Side-chain swaps in a minibinder designed against an Rhs protein

The target, type IV secretion protein Rhs from Acinetobacter baumannii (possibly a single domain of it): MGGDNVYAYAPNPVSWIDPLGLSTTNQIRRDSTKGDKEFSTNRAARREAMRQACIPTSQSYTSSLKFMGNDSSGKPMYIENIKINGSGKQYNDKLQLHPQGHVFKDKNPVEYEKPHYHVVKNGVKQDGHLTYDNGNARSTNKYRGDDHKC

The starting binder, 74 residues long: QFTIRISESNPLRVMRDLLAGYREQPEGIDSRVLRGVFEDTLDNPDHRDLVLRTLDALAAGDLAAAERIIDAAA

Here is the predicted structure of the unmutated complex.
């Protein structure tokens, strides 16, 4: 019978939190760039970044985040380095992480980018944004990226 | 510049790296920035809780609280 929704709370009075750090509610997401891919989690985006950077994703690994200061929009940027646990092989300076995305306040309306990785190939940052949803603590889905030969 | 070495098996190292990073460049320790990364990366709920509590204390500027959490976990 249709009266059994007693476990639903009233609408949450805690207002919608802006996990991307956007400064206004009238912001639009920036148009896609060639190579952009969307993932539901940081882990999924990182694994695709690793695949494109020719870092094994099927082996146990650990990561480290090197804080590199703020980007041009004042948001923290990191280099993420990967060590394969079994072999100890280290892959450095291939993954650039923007965990708060980017805000382009000089646009009207203001534009933003979601949290994302860029792959760095031979010292050159690739334009594609491997984005993920901030604050989502769960996903095991893997996306197939573009065909990429190592 | 500072580095945070993320480890599922050694949360204390992550917590100490966060503290050291805060002391060197506090602007790189922001709960909104790092919480999602740790929530997605650390699967053990006890280790994740320790790391996130340390992160939140540092992001609030409360070094003494972060040090107490680290000391209790040592």
């Amino acid at each position: 019978m249709g009266g059994d929704n007693v476990y639903a709370y009233a609408p949450n009075p805690v207002s919608w939190i802006d996990p991307l750090g956007l400064s206004t509610t009238n912001q639009i997401r920036r148009d896609s760039t060639k190579g952009d891919k969307e993932f539901s989690t940081n882990r999924a985006a990182r694994r695709e970044a690793m695949r494109q950077a020719c870092i094994p994703t099927s082996q146990s690994y650990t990561s480290s985040l090197k804080f590199m200061g703020n980007d041009s929009s004042g948001k923290p940027m990191y280099i993420e380095n990967i060590k394969i646990n079994g072999s100890g092989k280290q892959y450095n300076d291939k993954l650039q992480l923007h965990p708060q995305g980017h805000v382009f306040k000089d646009k009207n309306p203001v534009e933003y980018e979601k949290p994302h990785y860029h792959v760095v190939k031979n010292g050159v940052k690739q334009d594609g944004h491997l984005t993920y949803d901030n604050g989502n603590a769960r996903s095991t889905n893997k996306y197939r990226g573009d065909d990429h030969k190592c | 510049q500072f580095t945070i070495r993320i480890s599922e098996s050694n949360p204390l190292r992550v917590m100490r790296d966060l503290l050291a990073g805060y002391r060197e460049q506090p602007e790189g320790i922001d709960s909104r920035v790092l919480r999602g990364v740790f929530e997605d990366t650390l699967d053990n709920p006890d280790h994740r809780d320790l790391v996130l509590r340390t992160l939140d204390a540092l992001a609030a500027g409360d070094l003494a609280a972060a040090e107490r959490i680290i000391d209790a976990a040592a």

The binder's first strand pairs, backbone to backbone, with the target strand running from Ser63 to Phe67. A binder loop and the second helix lie across the target's Tyr78, Pro99 and Gln100 and reach a target helix bearing Asn42, Arg43 and Arg46. All structures and changes in binding described here are computed, and none has been checked by experiment. Each variant is built on the current lead, initially the starting design, and compared with it.

The first swap is D40N, in the second helix. Asp40 rests against the target's Asn42 and hydrogen bonds to its backbone, while its own backbone bonds to Arg43. The variant is predicted to bind worse, and it cannot be placed reliably on the target. Asparagine keeps the shape but drops the negative charge, which probably matters so near the target's arginines.

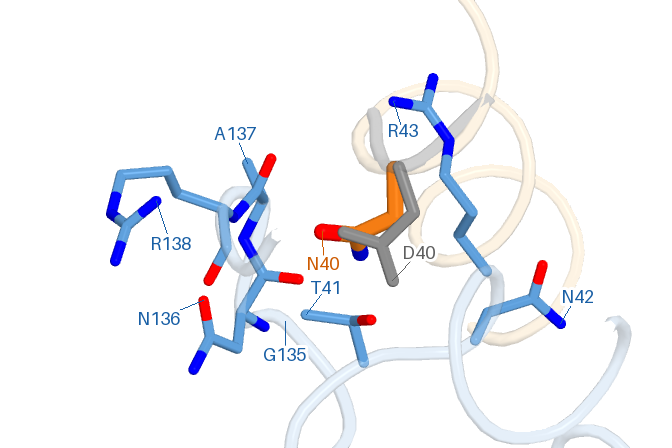
D40N is overlaid near the target's Asn42 and Arg43, with the old side chain gray, the new one orange and target residues blue. Here and below, any dashes link polar atoms that lie close in one sampled model; the discussion ignores those that don't recur across predictions.

Next door, E39N replaces a glutamate that only grazes the target's Gly135. Predicted binding is sharply reduced, with no dependable bound structure. So faint a contact does not explain the loss.

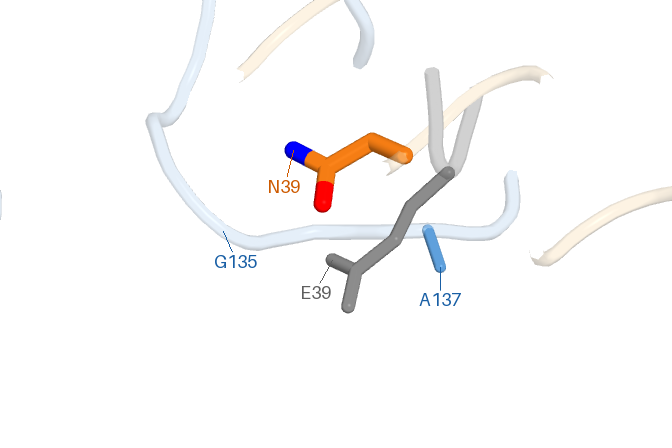
E39N is overlaid near the target's Gly135 and Ala137.

I4M alters the binder's first strand, where Ile4 pairs through its backbone with the target's Leu65. This variant is expected to be a much weaker binder, and its position on the target is uncertain. Methionine offers the same backbone groups, but isoleucine branches at its beta carbon, which favors strands and may keep the pairing in place.

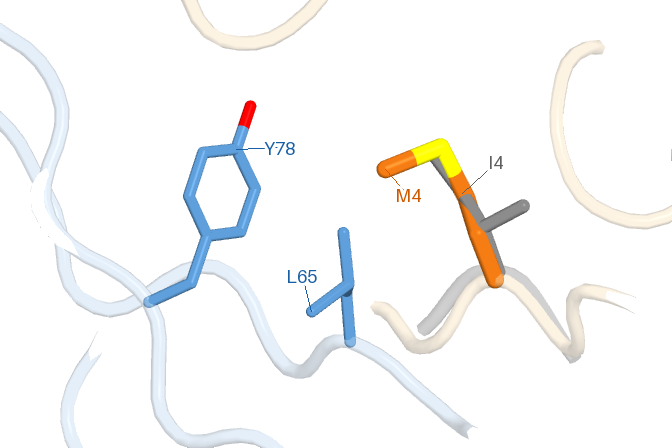
I4M is shown with the target's Leu65 and Tyr78.

G28Y puts an aromatic ring in the loop, where the backbone of Gly28 hydrogen bonds to the target's Tyr78. It scores far below the current lead and yields no trustworthy complex. A side chain here may crowd the target or forbid a backbone bend that glycine allows.

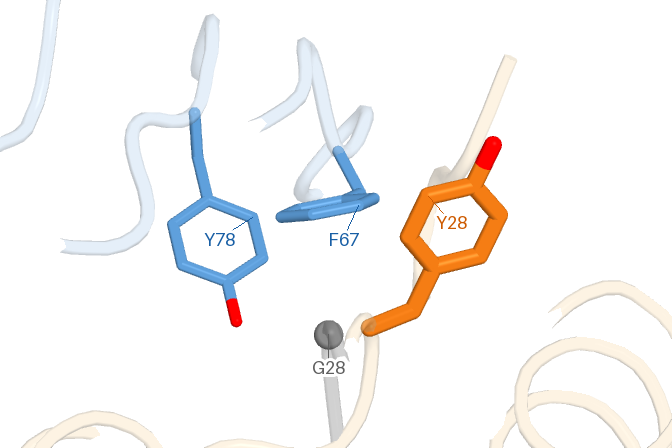
G28Y is overlaid near the target's Phe67 and Tyr78.

The next variant combines Q1K with D40N. Gln1 leans on the target's Met68, and Asp40 meets Asn42 and Arg43. The pair is predicted to bind far worse, with no settled placement. D40N alone costs less, so the lysine probably adds harm, perhaps by bringing positive charge near the target's Lys66.

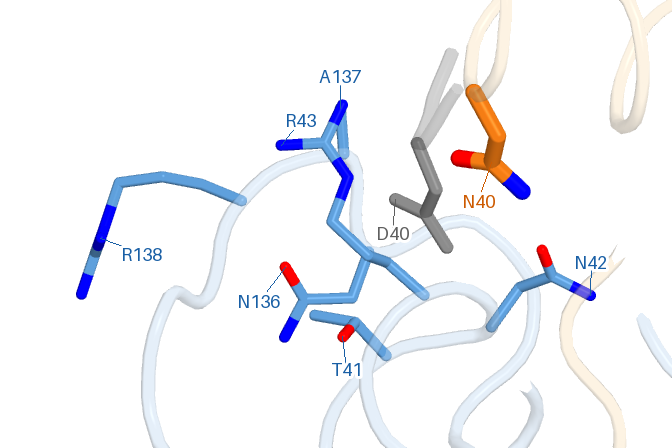
The D40N half of the pair is overlaid near the target's Asn42 and Arg43.

V33L lengthens a side chain on the second helix that touches the target's Pro76, Tyr78, Pro99 and Gln100. Predicted binding is improved, and this variant becomes the current lead. The binder shifts, with Leu33 now against Tyr78, Leu97 and Pro99. Its Asp30 gains a hydrogen bond to the target's Gln100, although Arg5, Leu34 and Asp40 give up some contacts. Leucine probably reaches further into this hydrophobic patch, and it suits a helix better than valine.

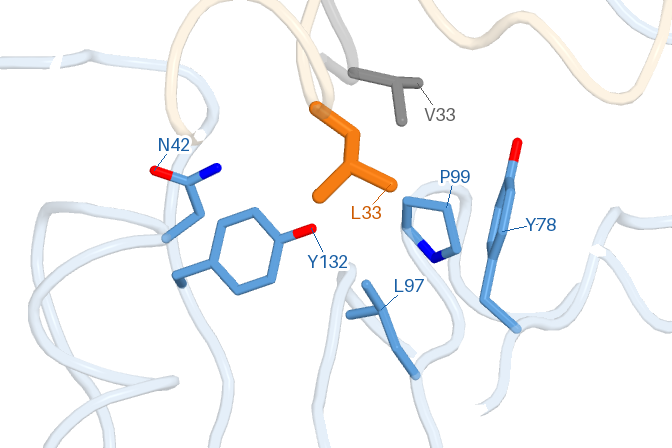
V33L is shown with the target's Tyr78, Leu97 and Pro99.

G28I and L33M come together, changing the glycine bonded to the target's Tyr78 and the leucine lying on Tyr78, Leu97 and Pro99. The result scores far below the current lead, and no reliable complex emerges. The swaps cannot be separated, though G28Y makes the loss of glycine a plausible cause.

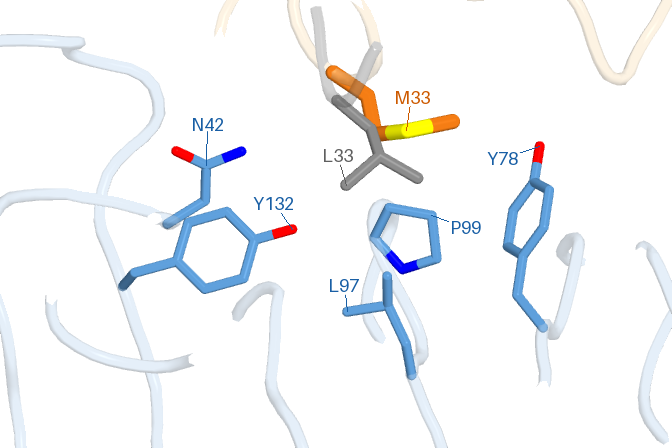
The L33M half of the pair is overlaid near the target's Tyr78, Leu97 and Pro99.

G28N gives that glycine, with its backbone bond to the target's Tyr78, a small polar side chain. The variant is predicted to bind much worse and has no well-defined position. Asparagine is often the best stand-in for glycine in unusual turns, so the problem may be room as well as backbone shape.

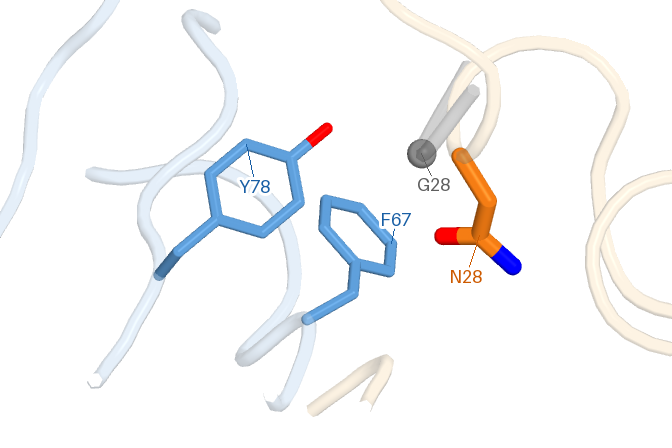
G28N is overlaid near the target's Phe67 and Tyr78.

G36N changes a glycine in the second helix that has no consistent contact with the target. This variant is expected to be a much stronger binder and takes over as the current lead. Asn36 rests against the target's Asn42, and the binder's Leu33 now also reaches Leu65. The side chain likely fills a gap beside a polar neighbor, and replacing glycine may steady the helix.

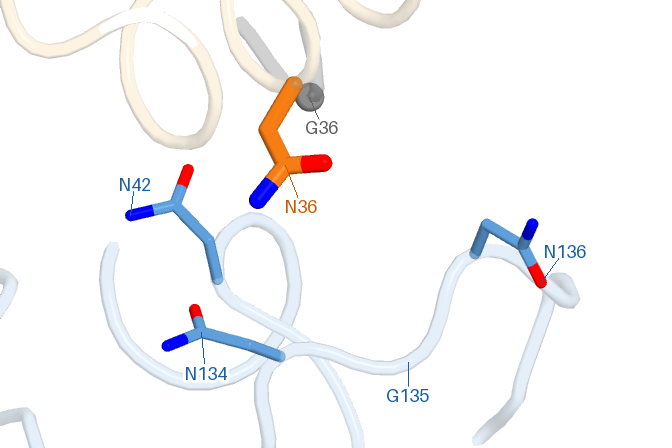
G36N is shown with the target's Asn42, Asn134 and Asn136.

M15A and E27G are made together. Met15, in the first helix, makes no regular target contact, while Glu27 in the loop now only brushes the target's Phe67, Asn70, Pro76 and Tyr78. The variant scores above the current lead and replaces it, carrying both swaps forward. Ala15 stays off the interface, and Gly27 just skims Pro76 and Tyr78. The binder gains backbone hydrogen bonds from Ile6 to Thr62 and from Asp30 to Tyr78, and its Leu34 meets Leu65. A more flexible loop might let it settle closer, but neither swap can be credited alone.

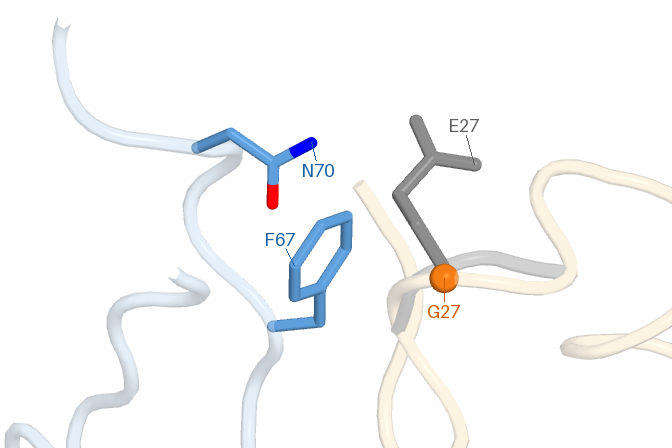
The E27G half of the pair is shown with the target's Phe67 and Asn70.

Q1Y replaces the terminal glutamine that leans on the target's Met68. Predicted binding is greatly reduced. Tyr1 touches both Lys66 and Met68, but the binder loses contacts from Ile6 to Thr62, Asp30 to Pro99 and Leu34 to Leu65. Accommodating the ring seems to disturb the fit elsewhere.

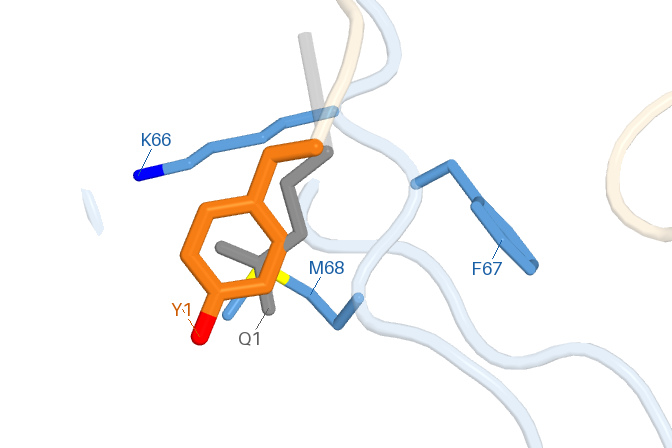
Q1Y is shown with the target's Lys66, Phe67 and Met68.

Q1F tries a ring without the hydroxyl in place of the same glutamine beside the target's Met68. It is predicted to bind far worse. Phe1 leaves Met68 for Leu65 and Lys66, and the binder shifts, losing contacts from Thr3 to Lys66, Ile6 to Thr62 and Leu33 to Leu65. Lysine and both rings are larger than glutamine, which suggests that this strand end tolerates little extra bulk.

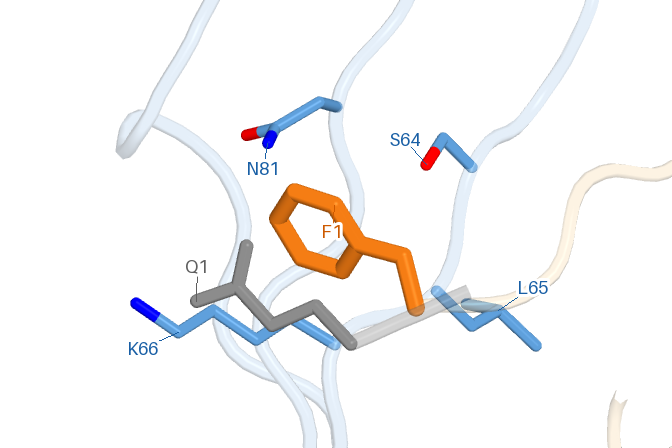
Q1F is shown with the target's Ser64, Leu65 and Lys66.

G28V places a compact, branched side chain where glycine's backbone bonds to the target's Tyr78. The variant scores far below the current lead, without a credible bound arrangement. Valine restricts backbone angles and takes up space, and either could upset this loop.

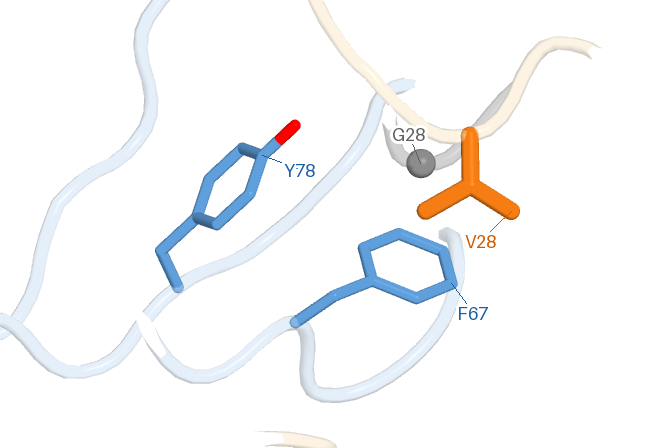
G28V is overlaid near the target's Phe67 and Tyr78.

L33M is now paired with E39R. Leu33 sits against the target's Leu65, Tyr78, Leu97 and Pro99, while Glu39 has no lasting contact. This variant is expected to be a far weaker binder. The binder moves, and Met33 keeps Pro99 but otherwise turns to Leu20, Gln100 and Asn134. Arg39 hydrogen bonds to the target's Asn136 and the backbone of Gly135, while the bonds from Ile6 to Thr62 and Asp30 to Tyr78 disappear. The new polar contacts apparently cannot repay the disturbed fit, though either swap could be responsible.

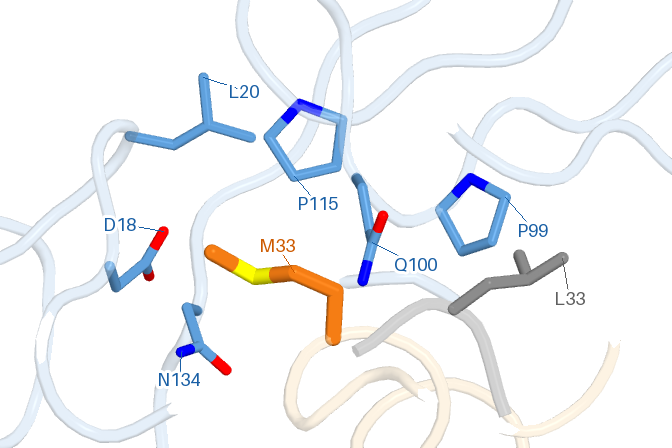
The L33M half of the pair is shown with the target's Leu20, Pro99, Gln100 and Asn134.

D30S shortens a loop aspartate that touches the target's Pro99, hydrogen bonds to Gln100 and bonds through its backbone to Tyr78. Predicted binding is reduced. Ser30 only grazes Gln100, and the binder shifts, trading several contacts elsewhere. Serine is probably too short to hold Gln100 and keep the loop seated.

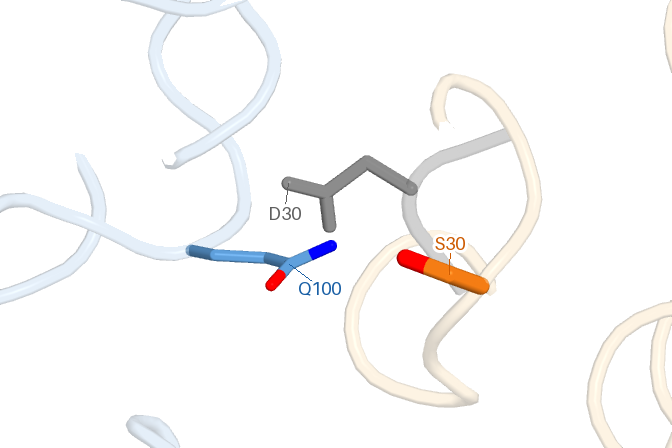
D30S is shown with the target's Gln100.

L33I substitutes an isomer for the leucine nestled among the target's Leu65, Tyr78, Leu97 and Pro99. It is predicted to bind much worse, and its placement is unreliable. Isoleucine branches next to the backbone, as the original valine does, so shape seems to matter here beyond hydrophobicity.

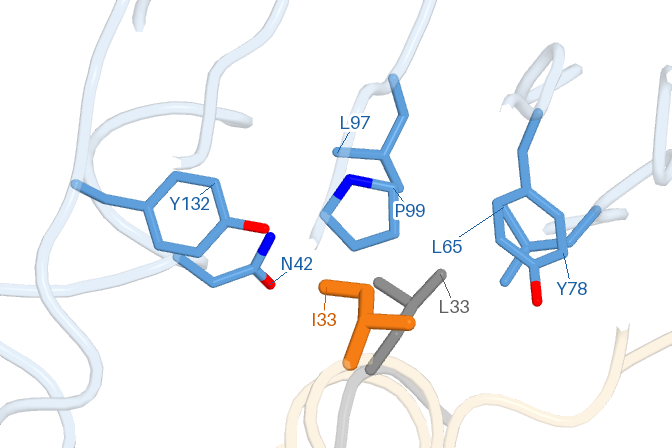
L33I is shown with the target's Leu65, Tyr78, Leu97 and Pro99.

G27E and N36G restore two starting residues. Gly27 skims the target's Pro76 and Tyr78, and Asn36 rests against Asn42. The variant scores far below the current lead. Glu27 contacts Phe67, Gly36 merely brushes Asn136, and the bonds from the binder's Ile6 to Thr62 and Asp30 to Tyr78 are lost. This agrees with the earlier gain from G36N, although the share due to position 27 is unknown.

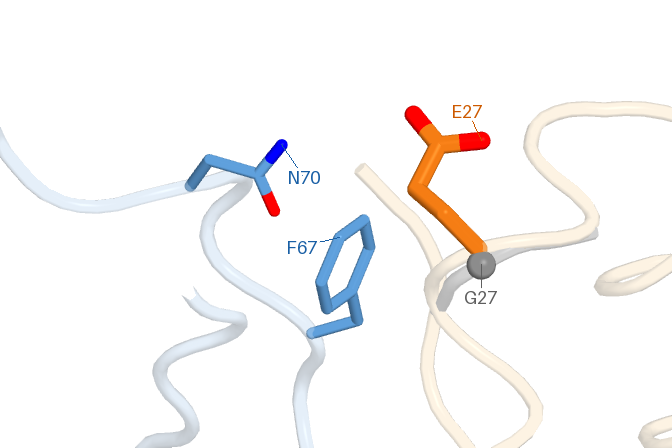
The G27E half of the pair is shown with the target's Phe67 and Asn70.

L33Y enlarges the leucine that contacts the target's Leu65, Tyr78, Leu97 and Pro99. A much weaker binder is expected. Tyr33 touches the same residues, but the binder loses contacts from Thr3 to Lys66, Ile6 to Thr62 and Leu34 to Leu65, while Ile6 picks up Leu65. The ring may be too large to fit without nudging its neighbors out of place.

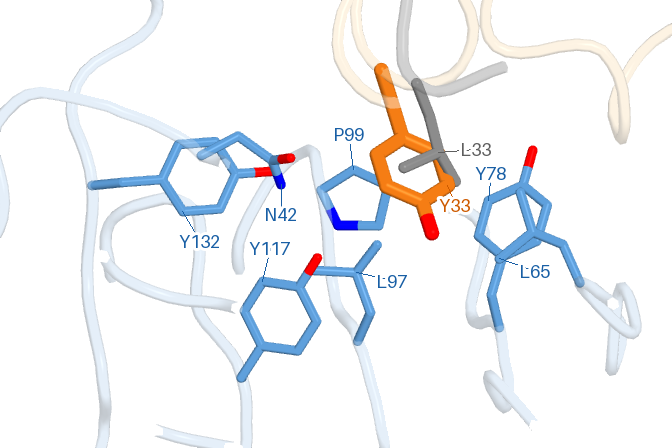
L33Y is shown with the target's Leu65, Tyr78, Leu97 and Pro99.

G28H brings a polar ring to the glycine whose backbone bonds to the target's Tyr78. Predicted binding is greatly reduced, and no dependable complex is found. Every replacement tried here fares similarly, whether polar or hydrophobic, which suggests a need for glycine itself.

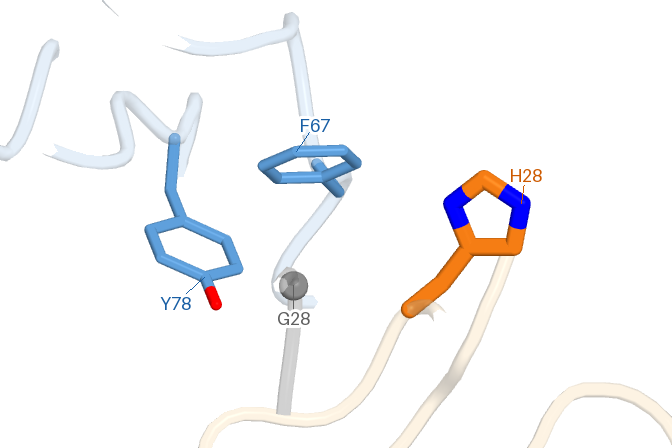
G28H is overlaid near the target's Phe67 and Tyr78.

The best design overall carries M15A, E27G, V33L and G36N. It is predicted to bind far better than the starting design, and its interface is modelled with confidence.

Its sequence: QFTIRISESNPLRVARDLLAGYREQPGGIDSRLLRNVFEDTLDNPDHRDLVLRTLDALAAGDLAAAERIIDAAA

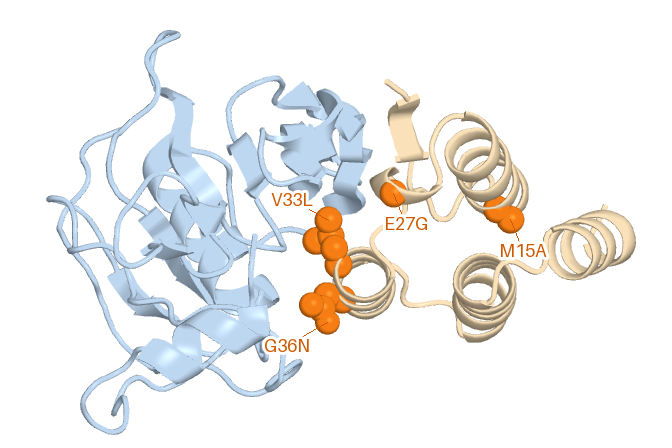
The final complex is shown with the target pale blue, the binder pale orange and the side chains that differ from the start as orange spheres.

The predictions favor a binder whose first strand pairs with the target's Ser63, Leu65 and Phe67, with isoleucine rather than methionine at position 4 and glutamine rather than a ring at position 1. In the loop, they favor glycine at 28 and aspartate at 30, which together engage the target's Tyr78, Pro99 and Gln100. Glycine at 27 and alanine at 15 are supported only as a pair.

On the second helix, the preferred residues are leucine at 33 for the patch formed by the target's Leu65, Tyr78, Leu97 and Pro99, and asparagine at 36 against Asn42. Aspartate is favored at 40, where it forms a salt bridge with the target's Arg46 in the final model, and glutamate is best kept at 39, for reasons the contacts leave unclear. The changes to avoid, by these predictions, are a side chain at 28, beta branching or a ring at 33, and removal of the acids at 30, 39 and 40.